The target was an MPN domain-containing protein from Sphingobium phenoxybenzoativorans.

Target sequence: MRSDEALPTLAPAATDNEQALVIFIDEACSPVHLLPLRGHPGHVALPMRTIVEEALVRQCRFLLLYHGHGAGDPSPSPDDILTTRLLCRLLKPLHIRLADHVIYAGKRRFSFRQSGLL

Starting nanobody sequence: QVQLVESGGGLVQAGGSLRLSCAASGRFFSVYTVGWFRQAPGKEREFVAAIDMYDGTTYYADSVKGRFTISRDNAKNTVYLQMNSLKPEDTAVYYCAADIGVYDPDSAEEYRYWGQGTQVTVSS

The predicted pose of the binder on its target:
Amino acid sequence: MRSDEALPTLAPAATDNEQALVIFIDEACSPVHLLPLRGHPGHVALPMRTIVEEALVRQCRFLLLYHGHGAGDPSPSPDDILTTRLLCRLLKPLHIRLADHVIYAGKRRFSFRQSGLL
Amino acid sequence: QVQLVESGGGLVQAGGSLRLSCAASGRFFSVYTVGWFRQAPGKEREFVAAIDMYDGTTYYADSVKGRFTISRDNAKNTVYLQMNSLKPEDTAVYYCAADIGVYDPDSAEEYRYWGQGTQVTVSS
Repeated sequence: MRSDEALPTLAPAATDNEQALVIFIDEACSPVHLLPLRGHPGHVALPMRTIVEEALVRQCRFLLLYHGHGAGDPSPSPDDILTTRLLCRLLKPLHIRLADHVIYAGKRRFSFRQSGLL
Repeated sequence: QVQLVESGGGLVQAGGSLRLSCAASGRFFSVYTVGWFRQAPGKEREFVAAIDMYDGTTYYADSVKGRFTISRDNAKNTVYLQMNSLKPEDTAVYYCAADIGVYDPDSAEEYRYWGQGTQVTVSS
């Protein structure tokens, strides 16, 4: 599996398996809270207010974002890239880091951090 | 943090079966990836199988495909490795390992938490 920066060329097809998980991580790099998100076909919209509120309440230092593309290509969509950038901008003044955004499609995975998009 | 305890190892005749268990302590273990690795004396540690506890995705080394099955029970924070059609070359100490954020499940360096291991010996 290659971690390429190429964007998906397909129009967002409806996928029944678009789901996301935000993992809230403490200073010791242990998970302390989970926010499962049920996506809609074509993309996953992140509840930014909820994510920030939960991160502050739990005094987290890091977040990890898992995001499923079903059986398709794990490459990020343009919306995935823009949403990830927005989340990072919201977290930065709070001194919270997005450790990675990992997109999976079956056994294939794409890491934003390894690909240089973080 | 996370502690892992393997059990179920032992001595078995070739062609036989064993089931290994990896019991975990820790909060939110359902978001971990759990891998099984093995090491025979004088050999390098070898990937056997892994499971994503959240979505159930499984991974197997070619040498064990069709003979070994990895499964999970999230209610018990436990992973099982069912080993069938055992061969003498399966003789090793078997370790479970776990971490969050695992990108390559077959890479031992991606796992921070390791059990102490359980011996499996397959007689010819």

All structures and binding effects here are computed predictions that experiments would have to confirm.

## Design 1: R27L and F28N

In the nanobody's CDR1 loop, R27 grazed target P31 and V32, while F28 lay against the target's P31–L34 stretch. With both replaced, predicted binding was weaker, and no reliable pose emerged. Losing the hydrophobic ring was a plausible cause, though the edits were not separated.

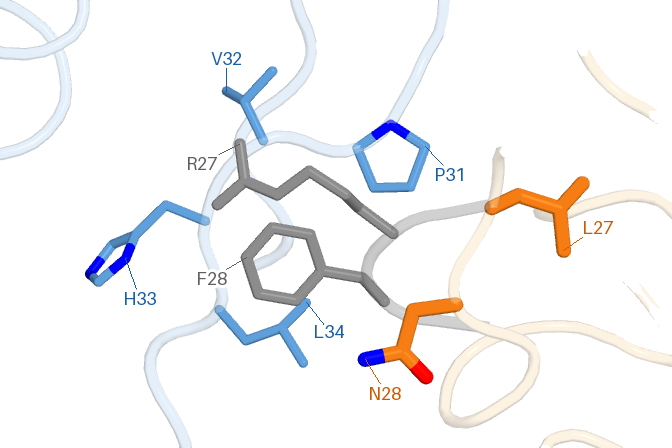
F28N and R27L overlaid on the earlier pose near target P31–L34, with old side chains gray, new ones orange and target residues blue. Each close-up shows one of several predicted models, with close polar atoms joined by dashes; the description keeps to bonds found in a majority of the models.

## Design 2: I100T

I100, in CDR3, rested on target I25 and P31. Threonine lowered predicted affinity and left the pose uncertain. Its hydroxyl probably suited this nonpolar patch poorly.

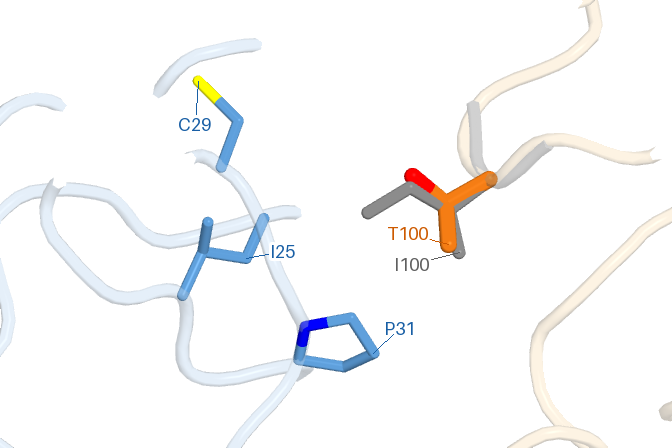
I100T overlaid on the earlier pose, beside target I25, C29 and P31.

## Design 3: F28L

Leucine replaced the ring lying along target P31–L34. The edit was predicted to be tolerated, without a gain, so the starting nanobody was retained. In a shifted pose, L28 reached the same residues, and binder R27 hydrogen-bonded to the backbone of target V32. An aromatic ring appeared dispensable here.

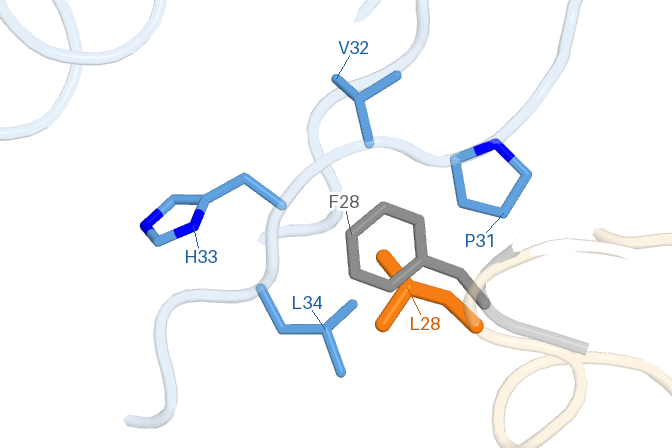
F28L against target P31–L34.

## Design 4: M53F and G101T

M53, in CDR2, had no consistent partner, and G101, in CDR3, brushed target L64 and Y66. Predicted binding was much stronger, making this the best design so far.

F53 settled against target L10 and Y66, while T101 only skimmed target L64. The pose moved, separating binder Y54 from target L21 but adding hydrogen bonds from binder I100 to target Y66 and from binder Y103 to target D100 and R109. Burial of the new ring may have helped, although neither edit was tested alone.

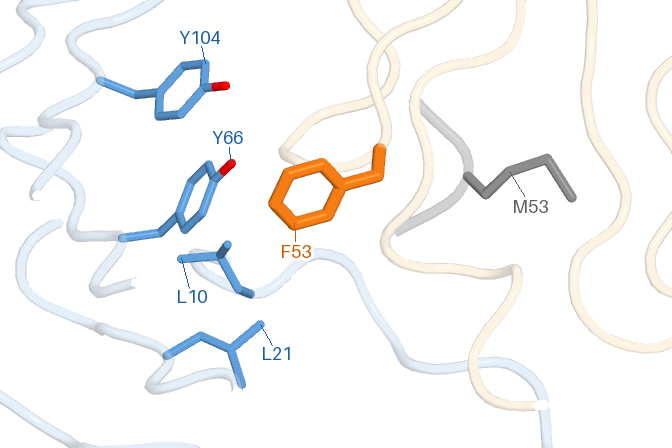
M53F among target L10, L21, Y66 and Y104.

## Design 5: Y32Q

The CDR1 residue Y32 leaned on target P31. With glutamine, predicted affinity was far lower, and the nanobody could not be placed reliably. Aromatic rings pair well with proline, and a flexible amide probably could not supply that surface.

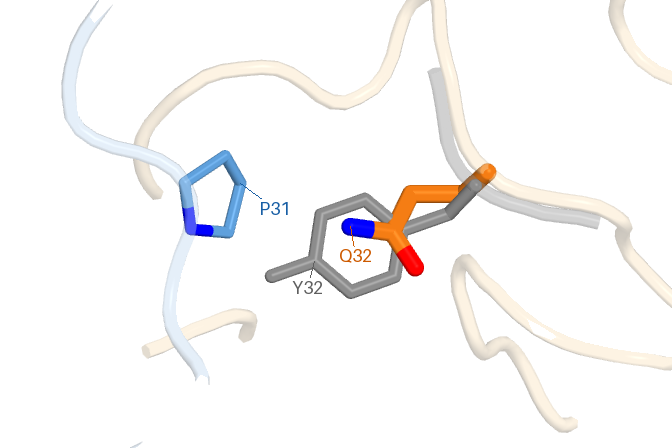
Y32Q beside target P31.

## Design 6: G26L and I100V

G26, in CDR1, had no lasting contact. I100 touched target I25, P31 and L64, and its backbone bonded to target Y66. Predicted binding was essentially unchanged, and neither edit was kept. L26 found no partner and V100 retained only target P31. Since similarly shaped threonine had fared worse earlier, nonpolar character seemed more important than reach.

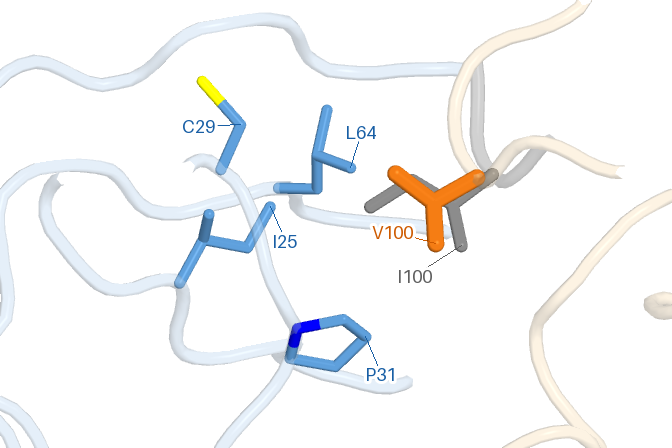
I100V near target I25, C29, P31 and L64.

## Design 7: Y103F

Y103, in CDR3, hydrogen-bonded to target D100, touched S111 and Q114, and held target R109 through its backbone. Removing its hydroxyl was predicted to destabilize the complex. F103 kept the backbone bond and contacted target R109, F110, S111 and Q114, but this apparently did not repay the lost D100 bond while a ring occupied the site.

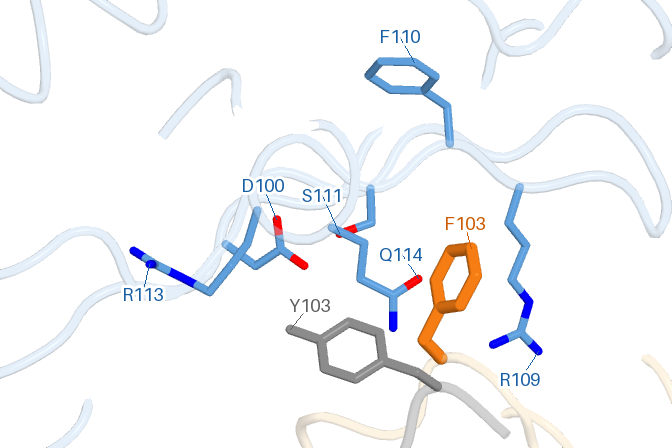
Y103F with target D100, R109, F110, S111 and Q114.

## Design 8: Y32E and R112D

Y32 sat against target P31, and R112, in CDR3, hydrogen-bonded to the backbone of target C29. Making both acidic was predicted to be severely damaging, and no dependable pose resulted. Either edit could have contributed, since glutamate lacks a ring and aspartate's carboxylate cannot donate a hydrogen bond.

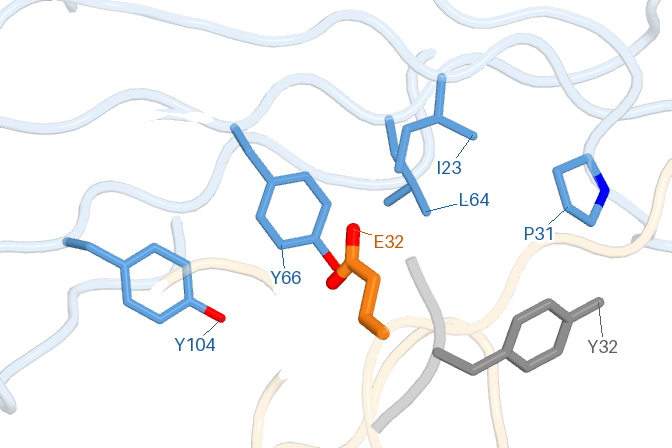
Y32E overlaid on the earlier pose, near target I23, P31, L64, Y66 and Y104.

## Design 9: S30A

S30, in CDR1, touched target L7. Alanine left predicted affinity about level and was not adopted. It still met L7, suggesting that the hydroxyl mattered little.

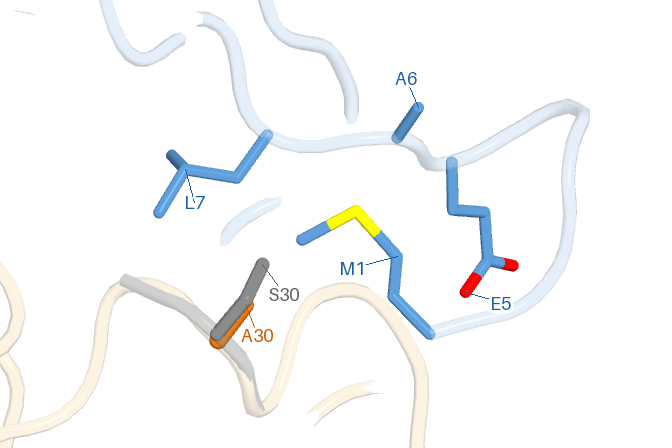
S30A near target E5, A6 and L7.

## Design 10: G26I and R112Q

G26 lacked a regular partner, whereas R112 bonded to the backbone of target C29. The pair of edits weakened predicted binding. I26 stayed unengaged, and Q112 merely grazed target A28 and C29. Binder T57 also left target K107, and binder V102 lost its backbone bond to target R109. Glutamine's shorter reach was the likelier cause, though it was not isolated.

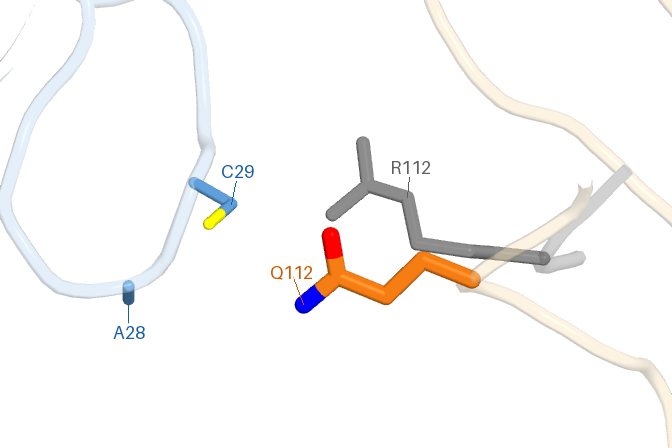
R112Q beside target A28 and C29.

## Design 11: D55S

D55, in CDR2, made only glancing contact with target T9 and G106. Serine was predicted to stabilize the complex greatly, and this became the best design so far.

S55 nestled against target Y104. Binder R27 gained a salt bridge to target E5, which binder F28 also reached, while contacts with target S3, L10 and A11 lapsed. A small, neutral residue probably fitted beside the tyrosine ring without the cost of stripping water from an unpaired charge.

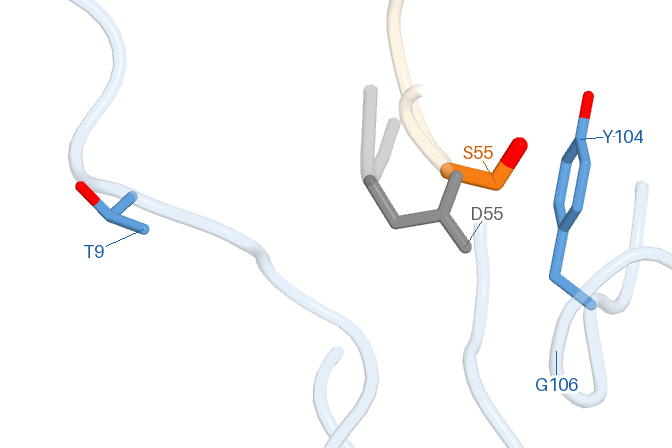
D55S with target T9, Y104 and G106.

## Design 12: T101G and Y103M

T101 skimmed target L64, while Y103 bonded to target D100 and R109 and touched Q114. Together the edits were predicted to be advantageous, and both were carried forward.

The restored glycine had little contact. M103 gave up the D100 bond but kept its backbone bond to target R109 and fitted against target V102, R109, S111 and Q114. Flexible methionine may have filled this surface better than a ring, although the reversion at 101 could share the credit.

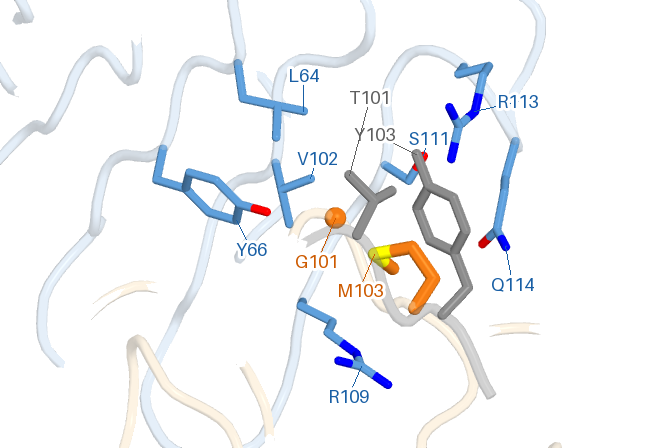
Y103M and T101G among target L64, Y66, V102, R109, S111 and Q114.

## Design 13: R27K and D52Q

R27 formed a salt bridge with target E5. D52, in CDR2, formed another with target R109 and hydrogen-bonded to target Y104. Predicted affinity fell sharply, with no trustworthy pose. Lysine preserved a charge whereas glutamine removed one, making D52Q the stronger suspect.

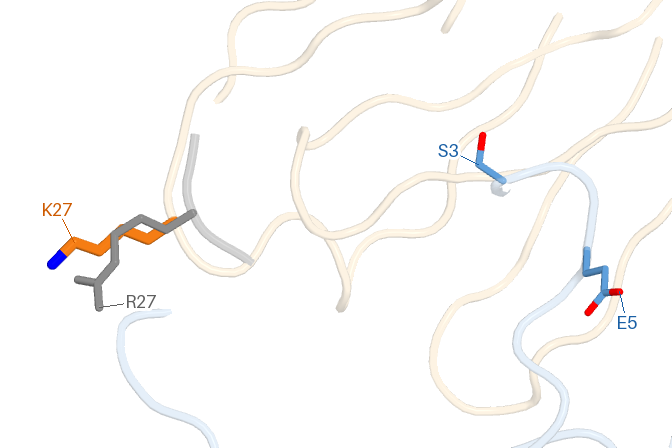
R27K near target S3 and E5.

## Design 14: D52P

This edit changed only the aspartate that engaged target Y104 and R109. Predicted binding was much weaker. P52 had no stable partner, the pose shifted, and binder Y54 lost its hold on target Q19, H67 and G68. Besides removing the charge, proline may have distorted CDR2.

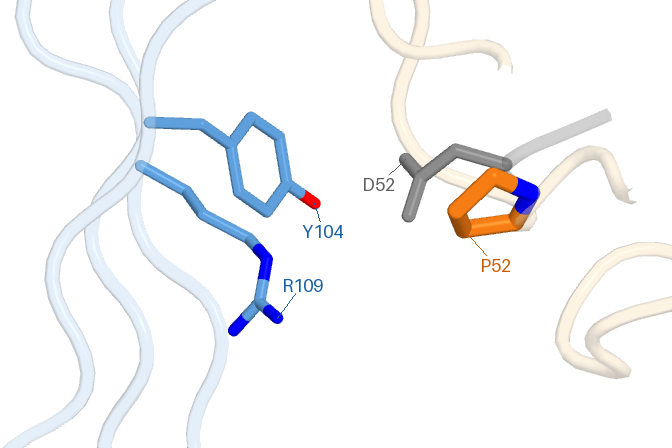
D52P beside target Y104 and R109.

## Design 15: Y54F and M103L

Y54, in CDR2, bonded to the backbones of target Q19 and G68 and lay against Y66, H67 and Y104. M103 covered target V102, R109, S111 and Q114. The edits were predicted to be tolerated but brought no advantage, so they were dropped.

Both new residues preserved most of the packing. Target R109 switched its salt bridge from binder D52 to binder D104, and binder F53 reached target I23. These contacts may have offset the missing hydroxyl bonds.

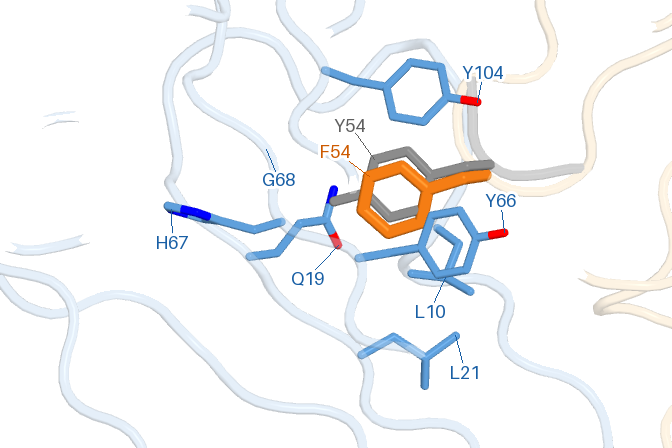
Y54F among target L10, Q19, Y66, H67, G68 and Y104.

## Design 16: R112Y

In the best design so far, R112 hydrogen-bonded to the backbones of target A28 and C29. With tyrosine, predicted affinity was lower. Y112 made no sustained contact, suggesting that this target loop favored arginine's long reach and multiple donors.

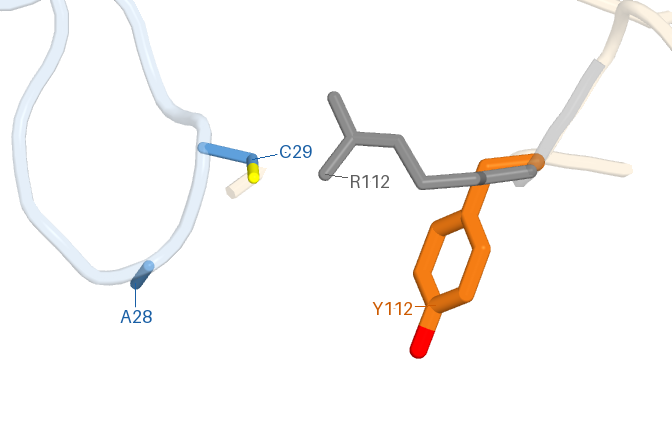
R112Y near target A28 and C29.

## Design 17: F28M and G101A

F28 contacted target E5 and P31–L34, while G101 brushed target L64 and Y66. The combination was predicted to be strongly destabilizing. M28 lost only E5, A101 rested on target L64, and binder F53 gained target I23. These modest contact changes did not explain so large a drop.

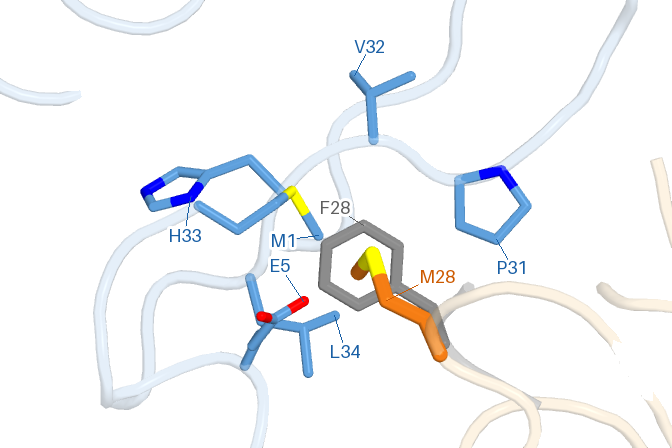
F28M with target E5 and P31–L34.

## The final design

Design 12 was the overall best, with much stronger predicted binding than the start and a confidently modelled interface. It carried M53F, D55S and Y103M, with position 101 back at glycine.

Final sequence: QVQLVESGGGLVQAGGSLRLSCAASGRFFSVYTVGWFRQAPGKEREFVAAIDFYSGTTYYADSVKGRFTISRDNAKNTVYLQMNSLKPEDTAVYYCAADIGVMDPDSAEEYRYWGQGTQVTVSS

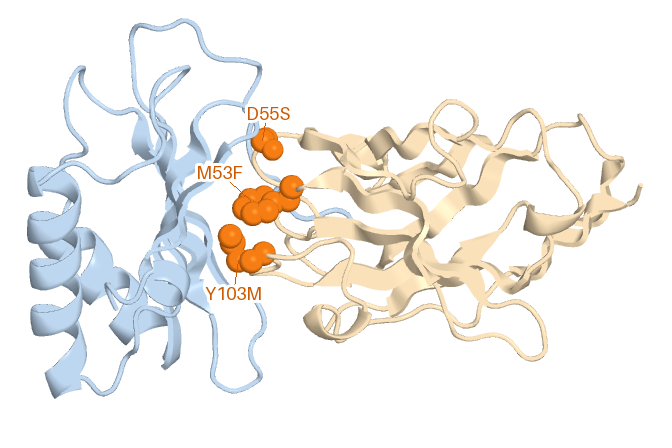
The final complex, with the target pale blue, the nanobody pale orange and side chains that differ from the start as orange spheres.

## What this target wants

The predictions favored hydrophobic cover around target P31, supplied by phenylalanine or leucine at binder position 28, tyrosine at 32, and isoleucine or valine at 100. They also favored two charged binder anchors: D52 facing target Y104 and R109, and R112 reaching the backbone of target A28 and C29.

The clearest single predicted gain came from a small, neutral serine at binder position 55. Phenylalanine at 53, against target L21 and Y66, and methionine at 103, against target V102, were also favored, though each arrived with a second edit.

The predictions argued against glutamine at binder position 32, threonine at 100, proline at 52, phenylalanine at 103, the F28M and G101A pair, and giving up R112.